# Reshaping a nanobody against a bacterial resolvase

The surface this nanobody covers lies on the N-terminal domain of a bacterial resolvase. It spans an arginine-rich helix and a neighbouring strand, mixing positive charges with small hydrophobic patches. All structures and binding changes here come from computational predictions of the interface, not from measurements.

Target sequence: MFRAGLYARVSTDDQQTMPLQIRALREYTVRRGWMIALQVKEIGSGASERQLREKLLEAARRREIDVVLVWRLDRWGRSVADLLATLQELEHLGVGFVSLTEALDL

Starting binder: QVQLVESGGGLVQAGGSLRLSCAASRSDISFDLMGWYRQAPGKQRELVADIMSDGSTLYADSVKGRFTIARDNAKNTAYLQMNSLKPEDTAVYYCNADPARDPDGDLWGQGTQVTVSS

In silico complex, binder last:
Amino acid sequence: MFRAGLYARVSTDDQQTMPLQIRALREYTVRRGWMIALQVKEIGSGASERQLREKLLEAARRREIDVVLVWRLDRWGRSVADLLATLQELEHLGVGFVSLTEALDL
Amino acid sequence: QVQLVESGGGLVQAGGSLRLSCAASRSDISFDLMGWYRQAPGKQRELVADIMSDGSTLYADSVKGRFTIARDNAKNTAYLQMNSLKPEDTAVYYCNADPARDPDGDLWGQGTQVTVSS
């Protein structure tokens, strides 16, 4: 069974939308018959450090997940450089990356 | 400290029904999500059903049309009505809940055995 790590992030001003992200991510995972192995929720302001995102990267390094699933790319990456670096690491580890709203499946 | 207590498991013949309950030990805590997972011997744990605080539900394809999840927010309790049970439904069923304001993550019950005989 394919193991998914779900990452949801909202700003402090937009916390009421967190359940919408979580439902979308969980529904996508279940529709594919994937296991929800890890779900991380992060509330941050602006470009603040994504400390809880690191839990998913550690799970990938430990071979505990097969794919990372996010709502949008900007939920995951705080800059283009950050996005590219983390996606390259996931590719090296053989862990997929899916963004729902960009229809991206790497 | 919050605990989730499952009840309602047991042995049933194929085609039968069971109703699982999961009650939180405190009523003053809000949960964004309550749900049920199951794990059969030698298999990975899988989602069976969940329900958000707004009442929206999600079901695994294998149980759609047979299982119904509901919650009573006043009692902090979730229910899983399992109808038309099959031997493939045999597993330990775990209650899972995601507190709205707990940064330490979600909670799990100890599990209740459901056994469906042919």
């Amino acid at each position: 069974m394919f193991r998914a790590g779900l990452y949801a992030r909202v700003s402090t001003d937009d916390q009421q939308t967190m359940p919408l992200q979580i439902r979308a991510l969980r529904e996508y995972t279940v529709r594919r018959g994937w296991m929800i192995a890890l779900q991380v929720k992060e509330i941050g302001s602006g470009a603040s450090e994504r400390q809880l995102r690191e839990k998913l990267l550690e799970a990938a390094r430990r071979r505990e997940i097969d794919v990372v699933l996010v709502w949008r790319l900007d939920r995951w990456g705080r800059s283009v450089a950050d996005l590219l670096a983390t996606l390259q690491e996931l590719e090296h580890l053989g862990v997929g990356f899916v963004s729902l709203t960009e229809a991206l499946d790497l | 400290q919050v605990q989730l207590v499952e009840s309602g498991g047991g042995l049933v013949q194929a085609g039968g029904s069971l109703r699982l309950s999961c009650a939180a030990s405190r009523s003053d805590i809000s949960f964004d999500l309550m749900g049920w997972y199951r794990q059969a011997p030698g298999k990975q744990r899988e989602l069976v059903a969940d329900i958000m605080s707004d009442g929206s539900t999600l079901y695994a394809d294998s149980v759609k049309g047979r299982f119904t999840i509901a919650r009573d927010n006043a009692k902090n309790t979730a229910y899983l009505q399992m109808n038309s049970l099959k031997p493939e439904d045999t597993a330990v069923y775990y209650c899972n809940a995601d507190p709205a304001r707990d940064p330490d993550g979600d909670l799990w019950g100890q599990g209740t055995q459901v056994t469906v005989s042919s």

Numbering runs sequentially along each chain, without an antibody scheme. At the start, the binder's D32 in CDR1 and D98 in CDR3 form salt bridges with target K41, while its D50 in CDR2 pairs with target R26. Binder L33 and L58 rest against the helix. Each candidate makes replacements in the working design, the best binder so far, and is compared with it.

## Candidate 1

Q: Is D32E+L33N+L58P worth making?

A: Probably not; binding is predicted to fall sharply. No reliable pose emerges, so the new contacts are unknown. Both binder leucines originally lie against target R26, and L58, in CDR2, also meets target E27 and V30. Asparagine and proline may give up that packing, though the longer acid at 32 could also matter.

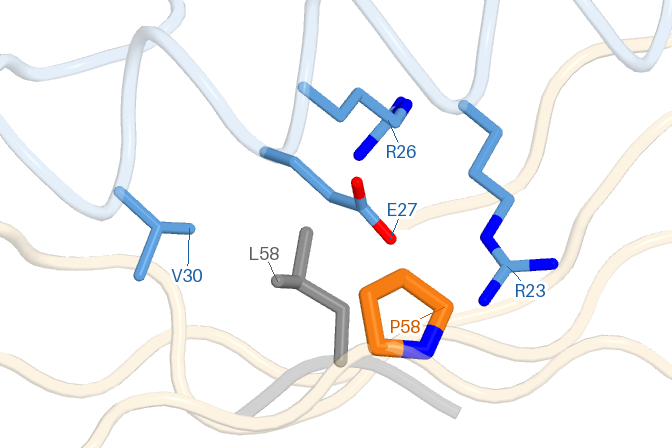
L58P is shown with target R23, R26, E27 and V30, with the old side chain gray, the new one orange and target residues blue. In every panel, a dashed line is a polar contact in that particular model; the text follows the consensus of the predictions, so the two can differ.

## Candidate 2

Q: Would you expect D32Y+I51A+L58S to loosen the binder's hold?

A: Yes, the predicted hold is far looser, and the binder's placement is uncertain. Tyrosine cannot reproduce the salt bridge to target K41, and serine offers the helix little nonpolar surface. Binder I51 has no stable target contact, but shrinking it might unsettle CDR2.

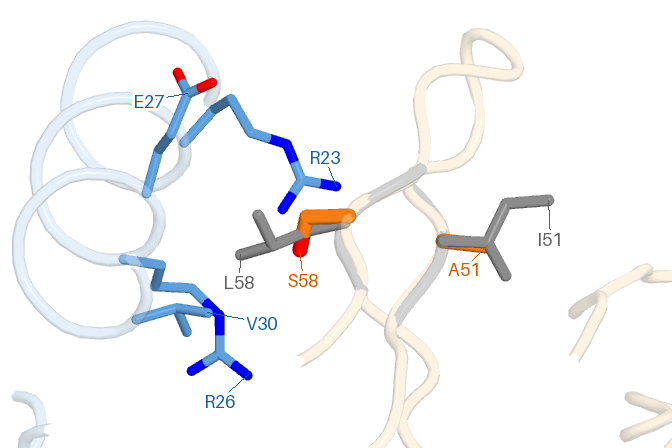
L58S and I51A are overlaid on the working design's pose, beside target R23, R26, E27 and V30.

## Candidate 3

Q: Is L33Y+S56Q+L58Q predicted to bind more tightly than the working design?

A: No, computed binding is much weaker, with no dependable pose. Both leucines touching target R26 become more polar, while binder S56, which only grazes target R23, grows longer. Lost packing or crowding could be responsible.

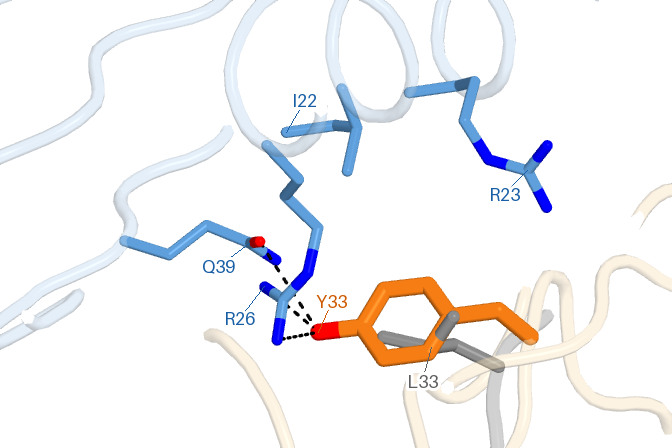
L33Y is shown with target I22, R23, R26 and Q39.

## Candidate 4

Q: If L33I+L58Q were made, would it lose grip on the target?

A: Yes, its grip is predicted to loosen. The binder shifts, and both positions leave target R26: isoleucine meets target I22 and R23, and glutamine only R23. Binder D32 picks up target P19 and binder D106 pairs with target R26, but the salt bridges from binder D32 and D50 disappear. The new contacts apparently fail to repay those losses.

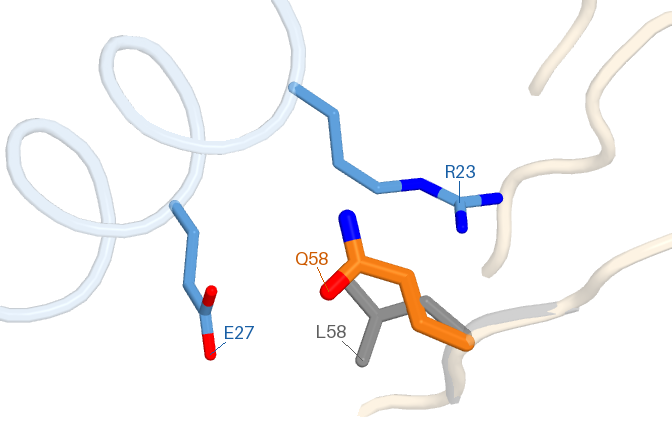
L58Q is shown with target R23 and E27, with the old binder overlaid on the new pose.

## Candidate 5

Q: Is L33W+L58N+Y59I likely to make the binder stickier?

A: No, it is predicted to be less sticky, and its position is unresolved. Tryptophan adds considerable bulk beside target R26, asparagine removes a hydrophobic side chain from the helix, and binder Y59 only brushes target V30 to begin with. Their effects cannot be separated.

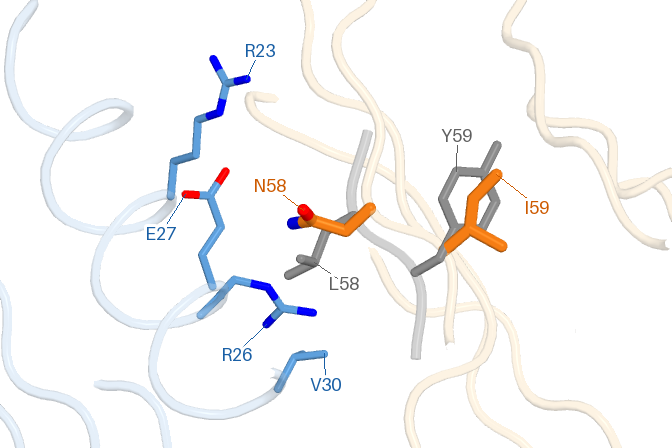
L58N and Y59I are shown with target R23, R26, E27 and V30.

## Candidate 6

Q: Would D32Y+S56N+L58I be worthwhile?

A: Probably not; a large drop in binding is predicted, without a trustworthy pose. Binder position 58 stays hydrophobic, although isoleucine branches differently, and position 56 has little contact to lose. Removing the charge that pairs with target K41 is one plausible cost.

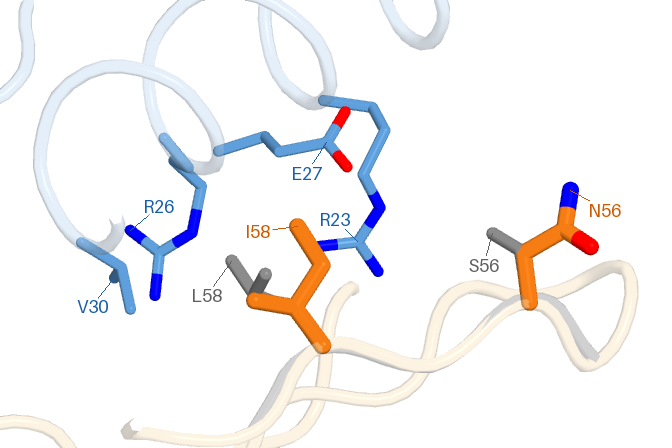
L58I and S56N are overlaid on the working design's pose, beside target R23, R26, E27 and V30.

## Candidate 7

Q: Should we expect D50Q+I51L+D98Y to loosen the hold?

A: Yes, the modelled hold is far weaker, and no clear arrangement emerges. Alongside a conservative replacement at 51, the binder loses acids that pair with target R26 and K41. This basic surface probably favors keeping them.

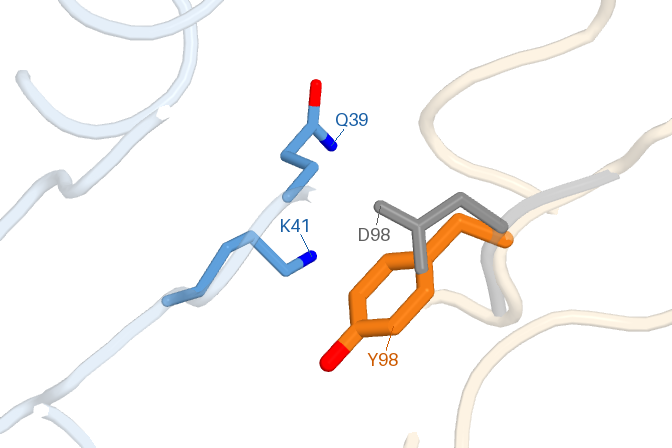
D98Y is overlaid on the working design's pose, beside target Q39 and K41.

## Candidate 8

Q: Is L33F+D102S+P103S expected to bind more tightly than the working design?

A: Yes, tighter binding is predicted, and it becomes the working design. Where leucine touches only target R26, phenylalanine also reaches target I22 and Q39, plausibly because its flat ring covers more surface. Binder D32 gains contact with target P19.

In CDR3, two previously unengaged positions now make hydrogen bonds: binder S102 forms a backbone bond with target K41, and binder S103 bonds to the backbone of target I43. Either loop could supply the gain.

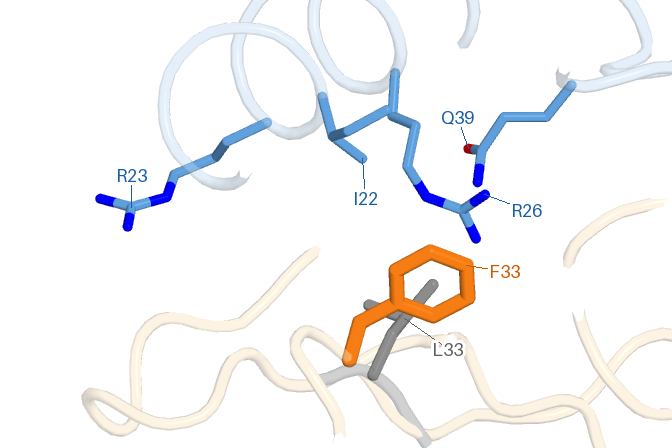
L33F is shown with target I22, R23, R26 and Q39.

## Candidate 9

Q: Would a binder carrying D98Q lose grip?

A: Yes, a looser grip is predicted. Glutamine keeps the aspartate's hydrogen bond to target Q39 but loses both the salt bridge and the packing with target K41. Binder L58 also slips off target V30. This single replacement suggests that hydrogen bonding cannot stand in for charge at 98.

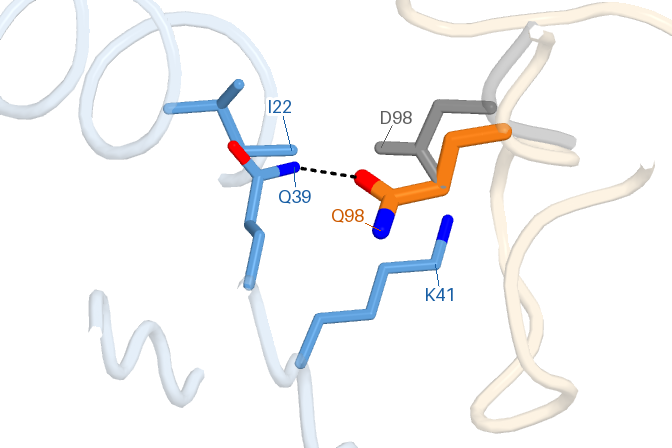
D98Q is shown with target I22, Q39 and K41.

## Candidate 10

Q: Is P99L+G105S likely to make the binder stickier?

A: Yes, it is predicted to be stickier, and both replacements are carried forward. Binder position 99 keeps its backbone hydrogen bond to target K41, and 105 still has no lasting contact. Elsewhere, binder D104 gains a backbone-to-backbone bond with target K41, while binder D32 and L58 reach target I22 and R23, respectively. Replacing proline and glycine changes which shapes a backbone can adopt, so CDR3 may settle better along the strand.

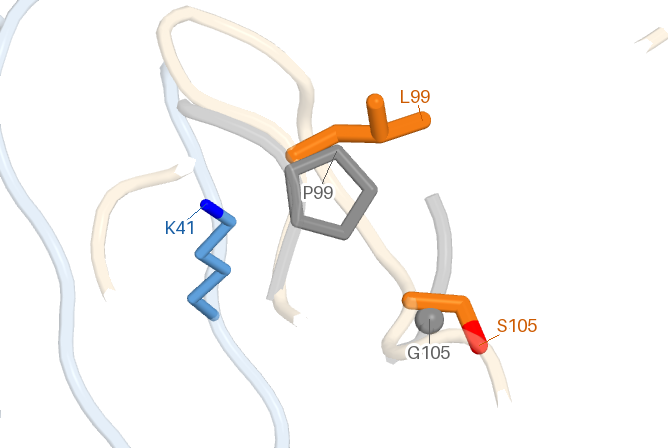
P99L and G105S are shown with target K41.

## Candidate 11

Q: Is S102D worth making?

A: Probably, yes. A gain in binding is predicted, so this becomes the working design. The serine by now only skims target K41 and I43, whereas the restored aspartate rests against I43. Binder F33 trades target Q39 for P19 and R23, and the binder's framework L47 meets target V30. Binder D32 loses target I22 and its salt bridge to K41, so that bridge appears dispensable here. The extra negative charge may suit this basic surface.

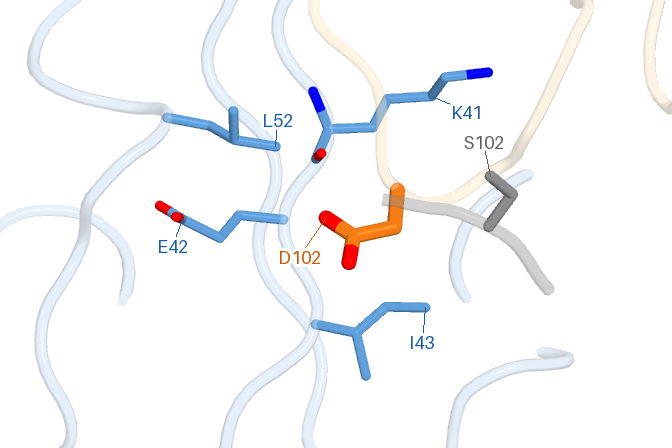
S102D is shown with target K41, E42, I43 and L52.

## Candidate 12

Q: Would you expect A100I+D106Y to loosen the hold?

A: Yes, the computed hold loosens greatly, leaving no credible pose. In the working design, A100 makes a backbone hydrogen bond to target K41, and binder D106 lightly touches target R26 and Q39. Two bulkier side chains may distort CDR3, and the loop also loses an acid.

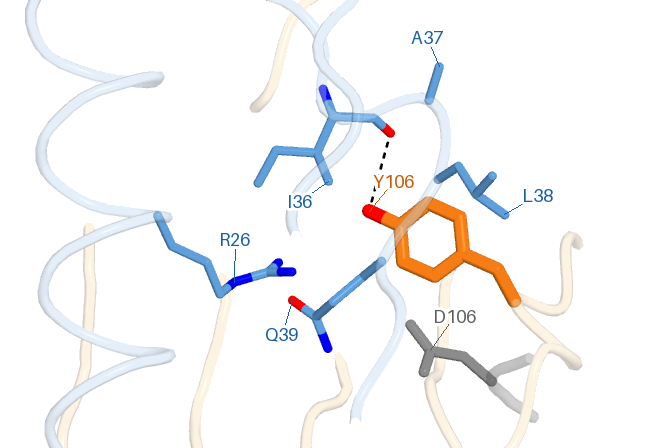
D106Y is shown with target R26, I36, A37, L38 and Q39.

## Candidate 13

Q: Is D32F+Y59I predicted to bind more tightly?

A: No, predicted binding is far weaker, and the binder cannot be placed reliably. Beforehand, its D32 lies against target P19 and its Y59 scarcely reaches target V30. A ring at 32 may crowd the helix, consistent with both D32Y candidates, but that replacement is never tested alone.

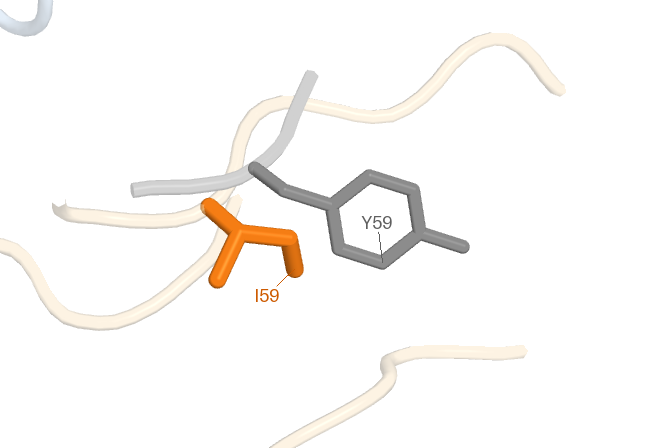
Y59I is shown, with no target residue near enough to draw.

## Candidate 14

Q: If S30K were made, would the binder lose grip?

A: Yes, its grip is predicted to loosen greatly. Neither side chain at this CDR1 position steadily touches the target, and binder L99 even gains a backbone hydrogen bond to target K41. The contacts do not explain the result.

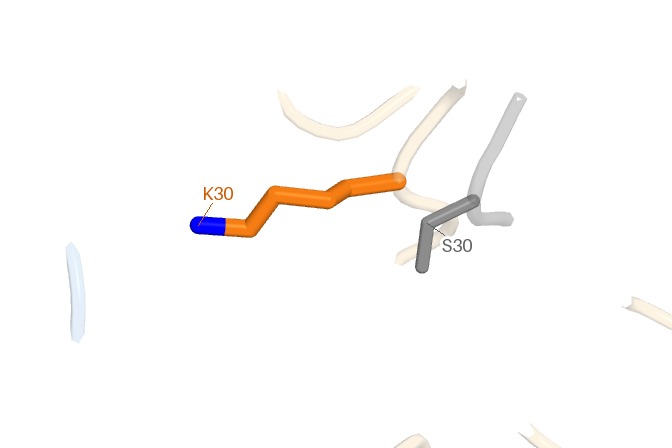
S30K is shown, with no target residue near enough to draw.

## Candidate 15

Q: Is D98E+R101L likely to make the binder stickier?

A: No, it is expected to be less sticky. Glutamate preserves the salt bridges to target R26 and K41 and the hydrogen bond to Q39. At binder position 101, arginine touches target M18 and P19, whereas leucine touches Q15, M18 and I43. Binder L99 gains a backbone bond to target K41, but binder F33 and L47 lose target R26 and V30, respectively. Poorer packing along the helix may be the cost.

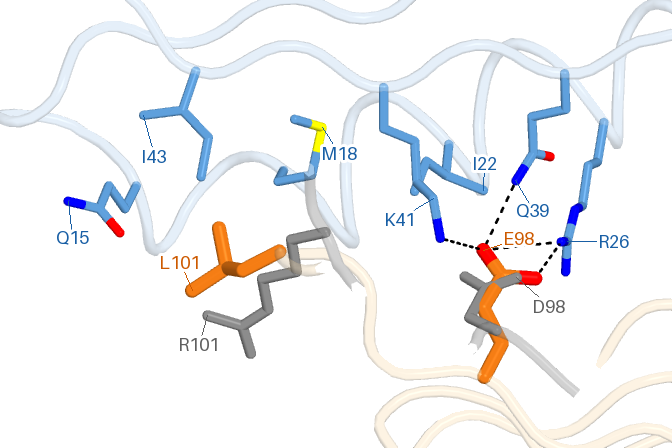
R101L and D98E are shown with target Q15, M18, I22, R26, Q39, K41 and I43.

## Candidate 16

Q: Would S30K+M52A be worthwhile?

A: Not for binding; little change is expected, and the working design stays. Binder M52 lies against target P19 and R23, while alanine only grazes R23, and the new lysine stays unengaged. Binder R101 loses target P19, but target K41 gains a salt bridge from binder D32, packing from D98 and a backbone bond from L99. Since S30K alone fares much worse, the smaller residue at 52 may allow a compensating adjustment.

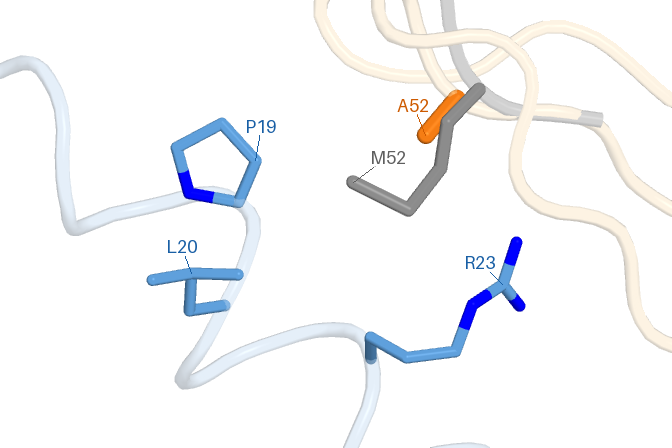
M52A is shown with target P19, L20 and R23.

## What the target wants from a binder

Candidate 11 is the best design overall, differing from the start by L33F+P99L+P103S+G105S. It is predicted to bind far better than the starting binder, with moderate confidence in the modelled interface.

Final binder: QVQLVESGGGLVQAGGSLRLSCAASRSDISFDFMGWYRQAPGKQRELVADIMSDGSTLYADSVKGRFTIARDNAKNTAYLQMNSLKPEDTAVYYCNADLARDSDSDLWGQGTQVTVSS

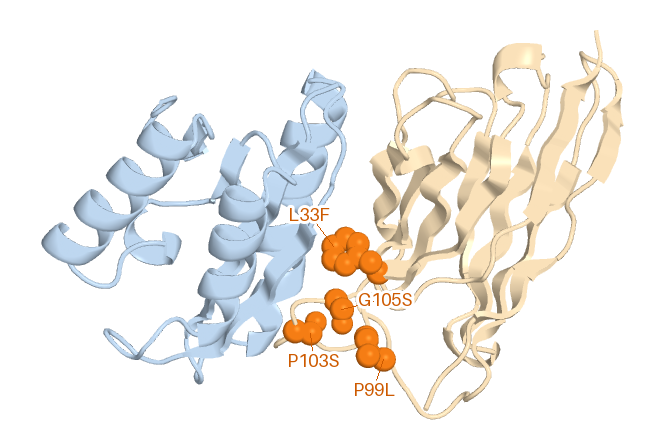
The final complex shows the target in pale blue and the binder in pale orange, with side chains that differ from the start as orange spheres.

Along the helix, the predictions favor hydrophobic binder side chains: F33 across target P19, I22, R23 and R26, and L58 against target R26, E27 and V30. They also favor acids facing the positive charges, with binder D50 pairing with target R23 and R26, and binder D98 with target R26 and K41. Along the strand, the favored CDR3 carries L99 and S105, makes backbone hydrogen bonds to target K41 through A100 and S103, and sets its D102 against target I43.

The clearest things to avoid in the binder are neutralizing D98 and introducing S30K alone. Replacing L58, putting an aromatic ring at 32, or enlarging 100 and 106 also accompanies weaker predicted binding, although that evidence comes only from combined replacements.